# Reshaping a nanobody against a Caenorhabditis japonica CID domain-containing protein

The target was a CID domain-containing protein from Caenorhabditis japonica: MLLKSAISAGTDEKRVALFYVMNDVVQKAKMKHADMLIPAFQPAVLTAVGIGRKQDKVKLVMKRCIQIFKSRNVFSPASITAMENLLGAF

The starting nanobody, numbered sequentially rather than by an antibody scheme, was: QVQLQESGGGLVQPGGSLRLSCAASGFTFEDYHYRWYRQAPGEEREFVAFILPYVDYTNYADSVKGRFTISRDNGKNTLYLQMNSLKPEDTAVYFCVASTMYGDDSWGQGTQVTVSS

A model of the two together, with the target as the first chain:
Amino acid sequence: MLLKSAISAGTDEKRVALFYVMNDVVQKAKMKHADMLIPAFQPAVLTAVGIGRKQDKVKLVMKRCIQIFKSRNVFSPASITAMENLLGAF
Amino acid sequence: QVQLQESGGGLVQPGGSLRLSCAASGFTFEDYHYRWYRQAPGEEREFVAFILPYVDYTNYADSVKGRFTISRDNGKNTLYLQMNSLKPEDTAVYFCVASTMYGDDSWGQGTQVTVSS
Repeated sequence: MLLKSAISAGTDEKRVALFYVMNDVVQKAKMKHADMLIPAFQPAVLTAVGIGRKQDKVKLVMKRCIQIFKSRNVFSPASITAMENLLGAF
Repeated sequence: QVQLQESGGGLVQPGGSLRLSCAASGFTFEDYHYRWYRQAPGEEREFVAFILPYVDYTNYADSVKGRFTISRDNGKNTLYLQMNSLKPEDTAVYFCVASTMYGDDSWGQGTQVTVSS
């Protein structure tokens, strides 16, 4: 599974790279109305945000992705709030 | 409006090399993640390689590992696929793909690679 591969990679860049792949998966799942699997990605999203928030360029990308999650209801409001709180202000 | 144009395909002998290019226009090149796919006649499209924005991370299909290298030049808005040690089974139309943060894919029109004696 891509999540296990990213965790085993062991570098901050590789963990954040999984965030991009995960975003592609959940956005496509949302478009196909296959929403039931999306909540399972929340722990991986939070892990990636905790790492990526330390690099300004990555933090900006994650902020844009989370804003899209919110506008499209990809994750629950509680999940979005948790992601936003963890990402923090600039 | 994402526009992708592949080039560099052609006929090559087994063991040879080719370098494919994918010129991107009409968007911010570094904000997308890019992939190469290929399609042999009568087959479904097959993943070849991807490269992510802002990080030095690449990944390859097992069938091409060690032989193919994906790269990008942000200054030229161009994606590359260096293909070495080519085999007849690499014969296919090769497509570059740009994926947005919304999950939308934009595909190039493809470039033919033929590996034959």

All structures and binding effects described here were predicted by computer, and none was measured.

## 1. Leucine in place of Tyr54

The nanobody's Tyr54, in CDR2, lay against the target's Lys57 and Val61. This replacement was predicted to be harmless but no help, so the starting design remained the current lead. Leucine kept the Val61 contact and lost Lys57, suggesting that an aromatic ring was dispensable here.

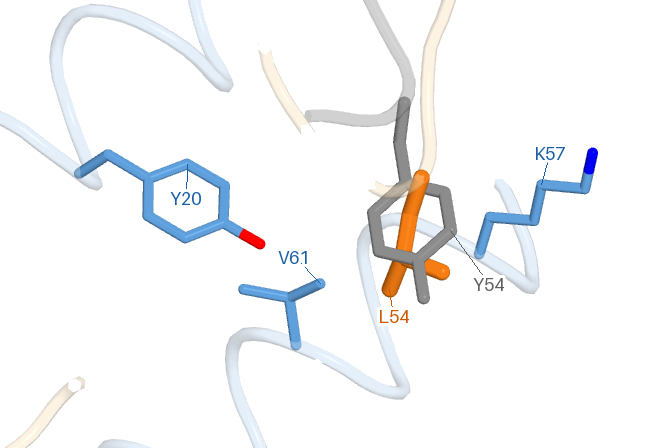
Leucine (new, orange) in place of Tyr54 (old, gray), with the target's Tyr20, Lys57 and Val61 in blue. Here and below, any dashes link polar atoms that lie close in one sampled model; the text goes by what most predictions agree on, which may be fewer bonds.

## 2. Lysine in place of His33

In CDR1, His33 rested on the target's Asp24. Computed binding stayed about level, and the mutant was set aside. Lysine formed a salt bridge with Asp24, and the nanobody's Pro53 gained a backbone hydrogen bond to the target's Tyr20. The cost of stripping water from the charges may have offset their attraction.

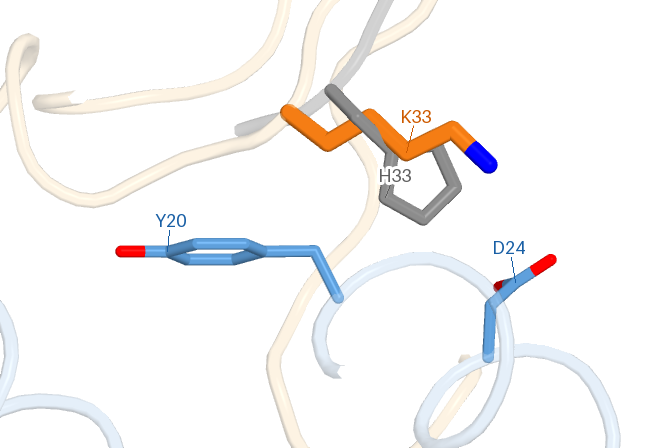
Lysine in place of His33, with the target's Tyr20 and Asp24.

## 3. Phenylalanine in place of both Tyr57 and Tyr102

Tyr57 in CDR2 touched the target's Lys14 and Ala17. Tyr102 in CDR3 leaned on the target's Ile68 and shared a backbone hydrogen bond with its Arg72. Together, the replacements were predicted to weaken binding and were dropped. The model could not place this mutant reliably, and neither change could be singled out.

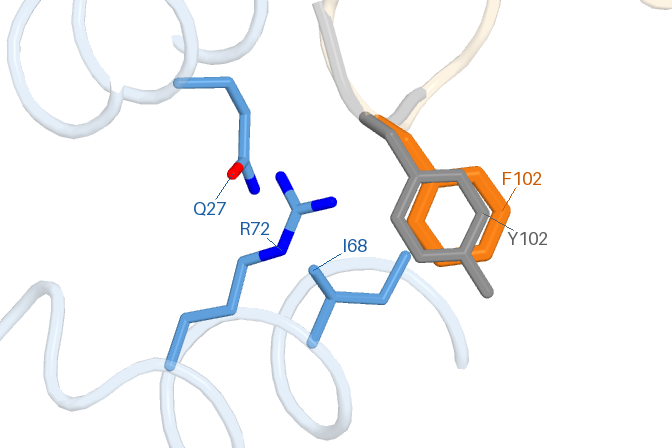
Phenylalanine in place of Tyr102, with the target's Gln27, Ile68 and Arg72.

## 4. Serine in place of Tyr57, phenylalanine in place of Tyr102

This mutant removed the ring beside the target's Lys14 and Ala17 and repeated the replacement beside its Ile68 and Arg72. It was less likely to bind, by the model, and the current lead stayed. Its position on the target was uncertain. Suspicion fell on the shared Phe102, although either replacement at 57 could also have mattered.

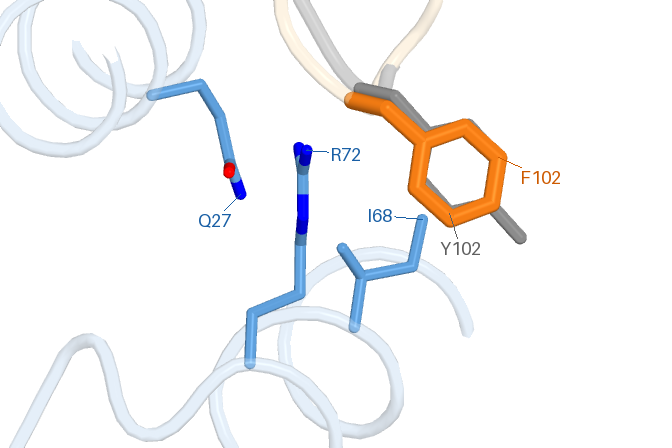
Phenylalanine in place of Tyr102, shown beside the target's Gln27, Ile68 and Arg72.

## 5. Tyrosine in place of Met101, glutamate in place of Asp105

In CDR3, Met101 nestled against the target's Val61, Arg64 and Cys65, with a backbone hydrogen bond to its Asn23. Asp105 formed a salt bridge with the target's Lys28 while sitting near its like-charged Asp24. The pair was expected to hurt and was discarded. No dependable binding geometry emerged. A bulky ring might have crowded the site, or the longer acid might have been misaligned.

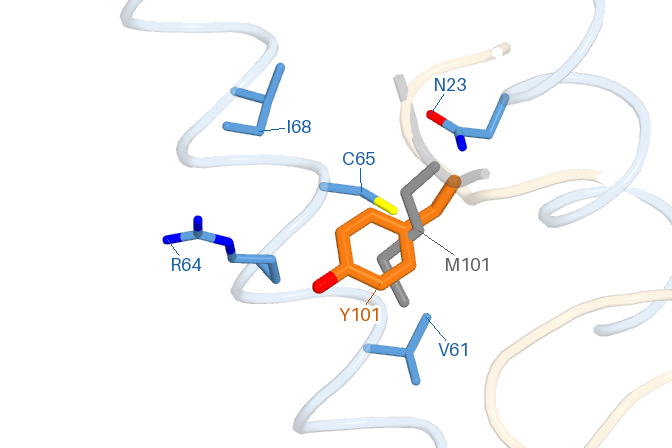
Tyrosine in place of Met101, with the target's Asn23, Val61, Arg64, Cys65 and Ile68.

## 6. Histidine in place of Arg35

The nanobody's Arg35 held its positive charge close to that of the target's Lys28. Computed binding went down with histidine, so arginine stayed. Easing repulsion would normally be favorable, and with no trustworthy model of the complex, the loss went unexplained.

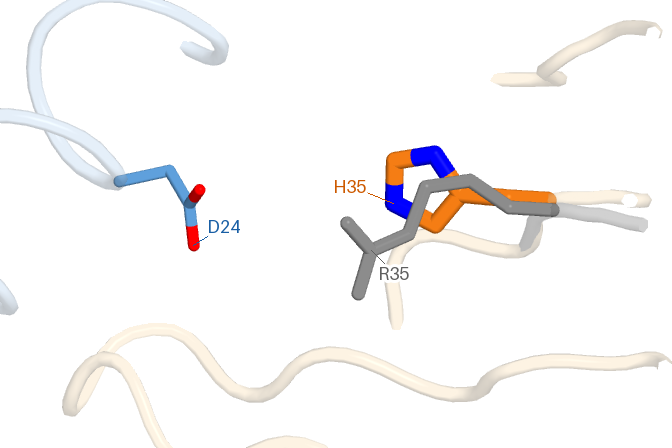
Histidine in place of Arg35, with the target's Asp24.

## 7. Phenylalanine in place of Tyr102

Here the nanobody's tyrosine beside the target's Ile68 and Arg72 was changed alone. The replacement was predicted to be harmful and was not kept. Placement was again uncertain, so no contact explained the result. Phe102 could therefore have accounted for mutants 3 and 4, leaving their replacements at 57 unjudged.

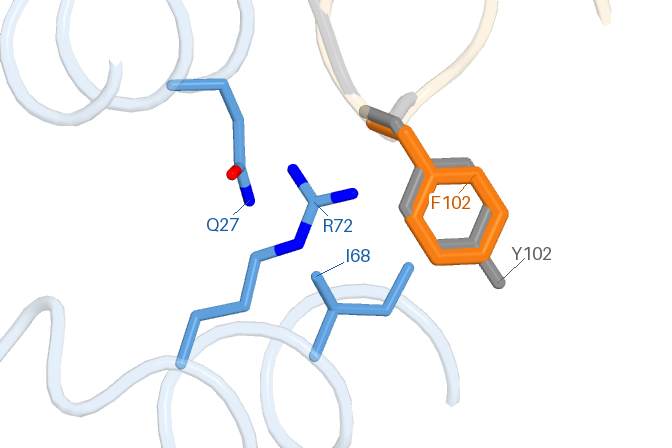
Phenylalanine in place of Tyr102, near the target's Gln27, Ile68 and Arg72.

## 8. Tryptophan in place of Tyr57

The nanobody's Tyr57 lay along a target helix at Lys14 and Ala17. Tryptophan was predicted to weaken binding, leaving the current lead unchanged. The larger ring may have fitted this surface poorly, though the modelled complex was too uncertain to tell.

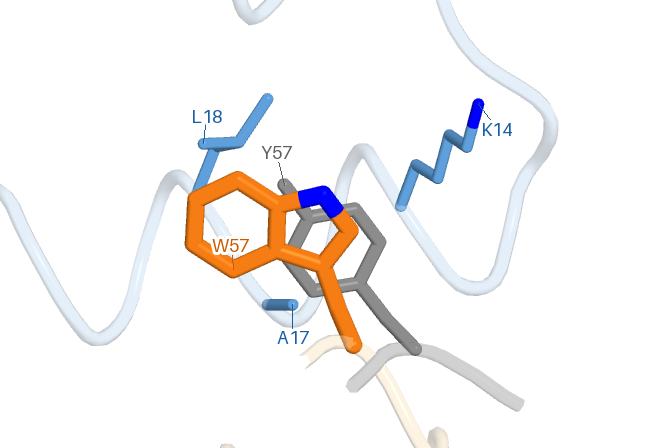
Tryptophan in place of Tyr57, with the target's Lys14, Ala17 and Leu18.

## 9. Threonine in place of Pro53, lysine in place of Gly103

The nanobody's Pro53 touched the target's Tyr20, and its Gly103 shared a backbone hydrogen bond with the target's Lys28. By the model, this mutant was less likely to bind, and it was dropped. It found no convincing position. Replacing either proline or glycine can reshape a loop, and the lysine might also have repelled Lys28.

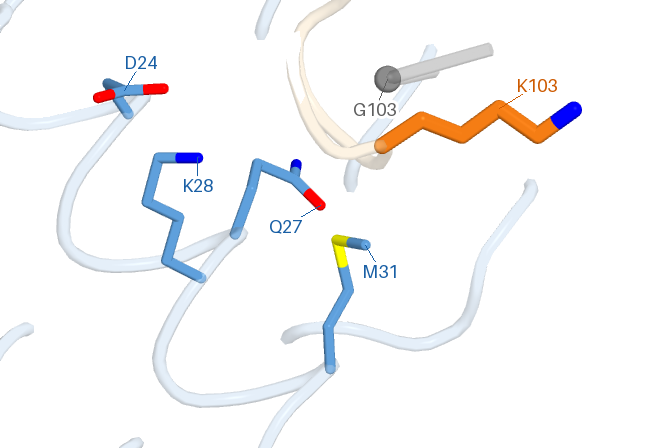
Lysine in place of Gly103, with the target's Asp24, Gln27, Lys28 and Met31.

## 10. Methionine in place of Tyr102

This mutant put a flexible chain where the nanobody's tyrosine met the target's Ile68 and Arg72. Computed binding hardly moved, and the starting design remained the current lead. Methionine lay against both residues and preserved the backbone hydrogen bond. The nanobody's His33 and Pro53 gained contacts with the target's Tyr20, while Met101 lost the target's Arg64. Position 102 apparently needed neither ring nor hydroxyl, so hydroxyl loss alone was a poor explanation for phenylalanine's result.

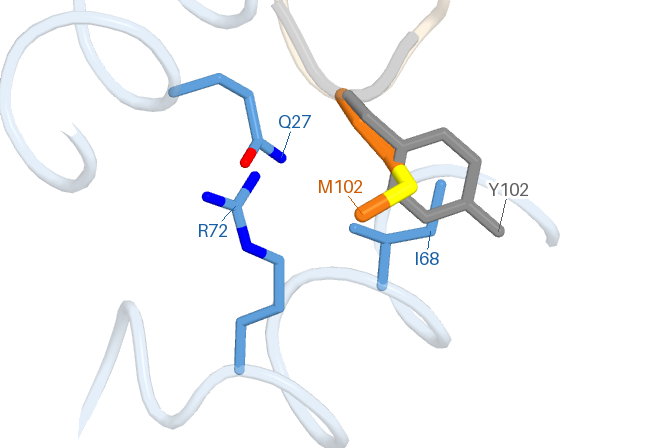
Methionine in place of Tyr102, with the target's Gln27, Ile68 and Arg72.

## 11. Valine in place of Leu52, isoleucine in place of Tyr54

In CDR2, Leu52 rested on the target's Ala17 and Tyr20, and Tyr54 on its Lys57 and Val61. The pair was predicted to strengthen binding greatly, and this mutant became the current lead.

Val52 kept leucine's partners, while Ile54 added the target's Tyr20 and Val58 to tyrosine's. The nanobody's Glu30 and His33 also engaged Tyr20 as Pro53 let go. Its Met101 reached the target's Ile68, and its Arg35 no longer sat near the target's Lys28. Compact, beta-branched side chains may have seated the loop more snugly between the helices, but neither replacement was tested alone.

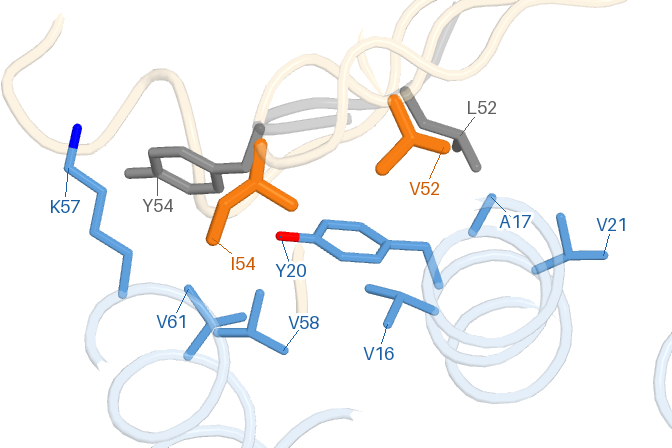
Valine in place of Leu52 and isoleucine in place of Tyr54, with the target's Val16, Ala17, Tyr20, Val21, Lys57, Val58 and Val61.

## 12. Glutamate in place of Val55

In the current lead, Val55 of CDR2 touched the target's Glu13 and Val16. Glutamate was expected to hurt, so valine stayed. The new side chain kept both contacts and added a hydrogen bond to the target's Gln55. That bond probably could not repay placing a negative charge beside acidic Glu13 and nonpolar Val16.

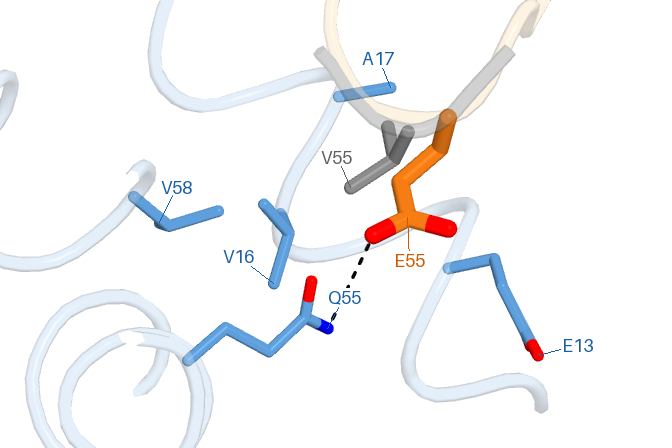
Glutamate in place of Val55, with the target's Glu13, Val16, Ala17, Gln55 and Val58.

## 13. Leucine in place of Met101

The nanobody's Met101 now contacted the target's Val61, Arg64, Cys65 and Ile68, with a backbone hydrogen bond to its Asn23. Computed binding went up, making this mutant the current lead. Leucine lost Ile68 and kept the rest, so the contacts did not explain the gain. A less flexible hydrophobic chain may have paid a smaller penalty for being held still.

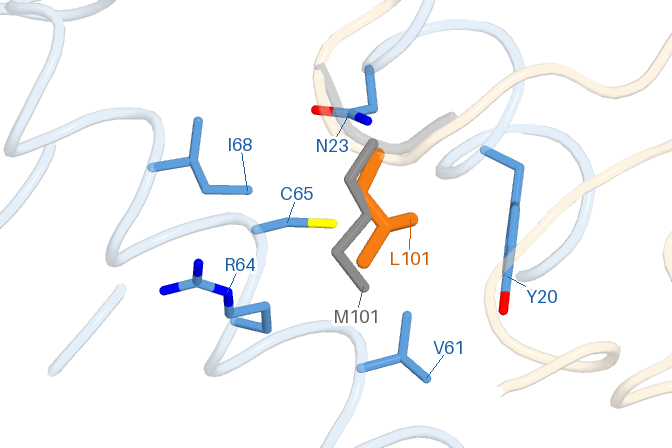
Leucine in place of Met101, with the target's Tyr20, Asn23, Val61, Arg64, Cys65 and Ile68.

## 14. Glutamate in place of Tyr102

By this point, the nanobody's Tyr102 lay against the target's Ile68 and Arg72, still sharing a backbone hydrogen bond with the latter. The replacement was predicted to be helpful and was carried into the current lead. Glutamate preserved those contacts and added a salt bridge with the target's Arg64, while the nanobody's Asp31 gained a backbone hydrogen bond to the target's Tyr20. An acid likely suited this arginine-flanked site, offering a charge pairing that methionine and phenylalanine could not.

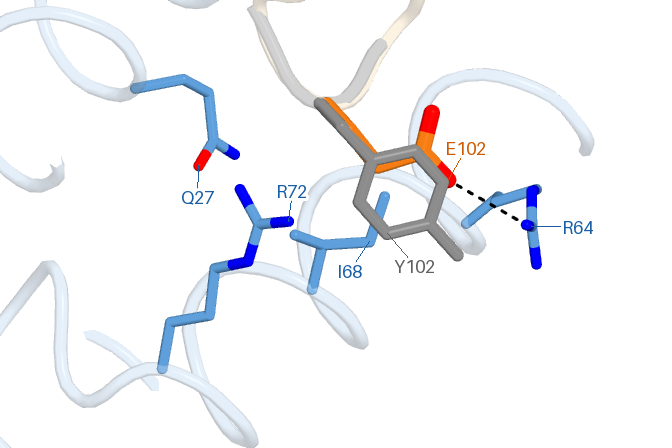
Glutamate in place of Tyr102, with the target's Gln27, Arg64, Ile68 and Arg72.

## 15. Valine in place of Asn59

Asn59 in CDR2 only grazed the target's Leu2. Valine was expected to make little difference and was not adopted. It made no lasting contact with the target, consistent with a position at the fringe of the interface.

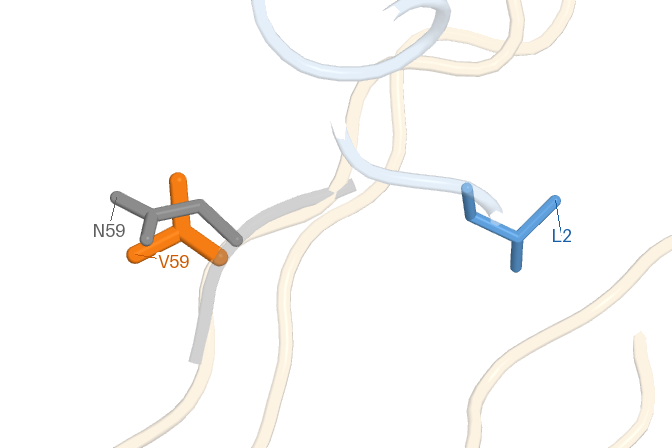
Valine in place of Asn59, with the target's Leu2.

## 16. Isoleucine in place of Asp105

The nanobody's Asp105 still paired with the target's Lys28 while lying near its Asp24. Isoleucine was predicted to weaken binding and was rejected. It had no stable target partner. The nanobody's His33 traded packing on Asp24 for a hydrogen bond, Asp31 lost its bond to the target's Tyr20, and Leu101 lost the target's Arg64. The salt bridge seemed worth more than relief from the nearby repulsion.

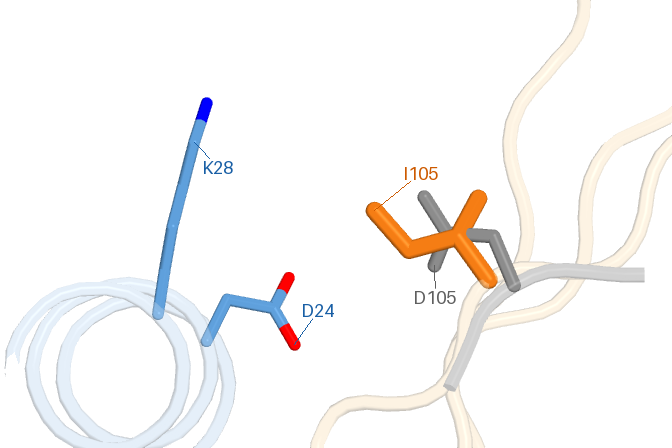
Isoleucine in place of Asp105, with the target's Asp24 and Lys28.

## The final design

Mutant 14 was the best overall, carrying Val52, Ile54, Leu101 and Glu102. Its computed binding was far better than the starting design's, and its interface was modelled with confidence.

Its sequence was: QVQLQESGGGLVQPGGSLRLSCAASGFTFEDYHYRWYRQAPGEEREFVAFIVPIVDYTNYADSVKGRFTISRDNGKNTLYLQMNSLKPEDTAVYFCVASTLEGDDSWGQGTQVTVSS

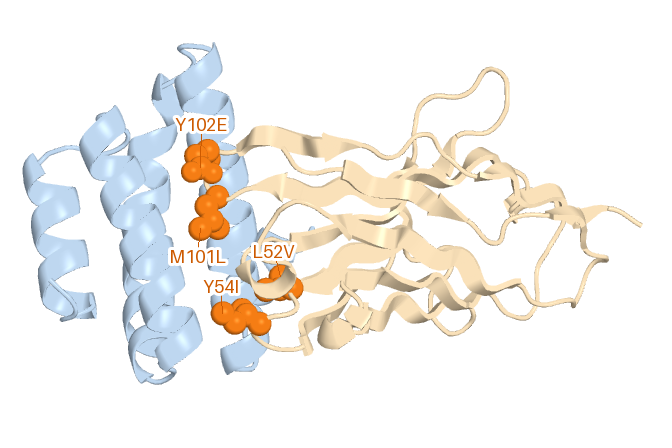
The final complex, with the target pale blue, the nanobody pale orange and side chains that differ from the start as orange spheres.

## What this target wants from a binder

The predictions favored compact hydrophobic side chains against the target's helices. The nanobody's Val52 and Ile54, as a pair, covered the target's Ala17, Tyr20, Lys57 and Val58, while Leu101 suited its Val61, Arg64 and Cys65. Nonpolar Val55 and aromatic Phe50, His33 and Tyr57 extended the nanobody's footprint.

They also favored acids facing the target's basic residues: the nanobody's Glu102 with Arg64 and Asp105 with Lys28. Its unchanged Glu30 paired with the target's Lys57 too. Backbone hydrogen bonds tied nanobody positions 101, 102 and 103 to the target's Asn23, Arg72 and Lys28, respectively.

The single replacements to avoid, by the model, were histidine at 35, glutamate at 55, tryptophan at 57, phenylalanine at 102 and isoleucine at 105. Changing Pro53 and Gly103 together was also disfavored, as was Tyr101 with Glu105. An added salt bridge or hydrogen bond did not guarantee better computed binding, and its value seemed to depend on the surrounding residues.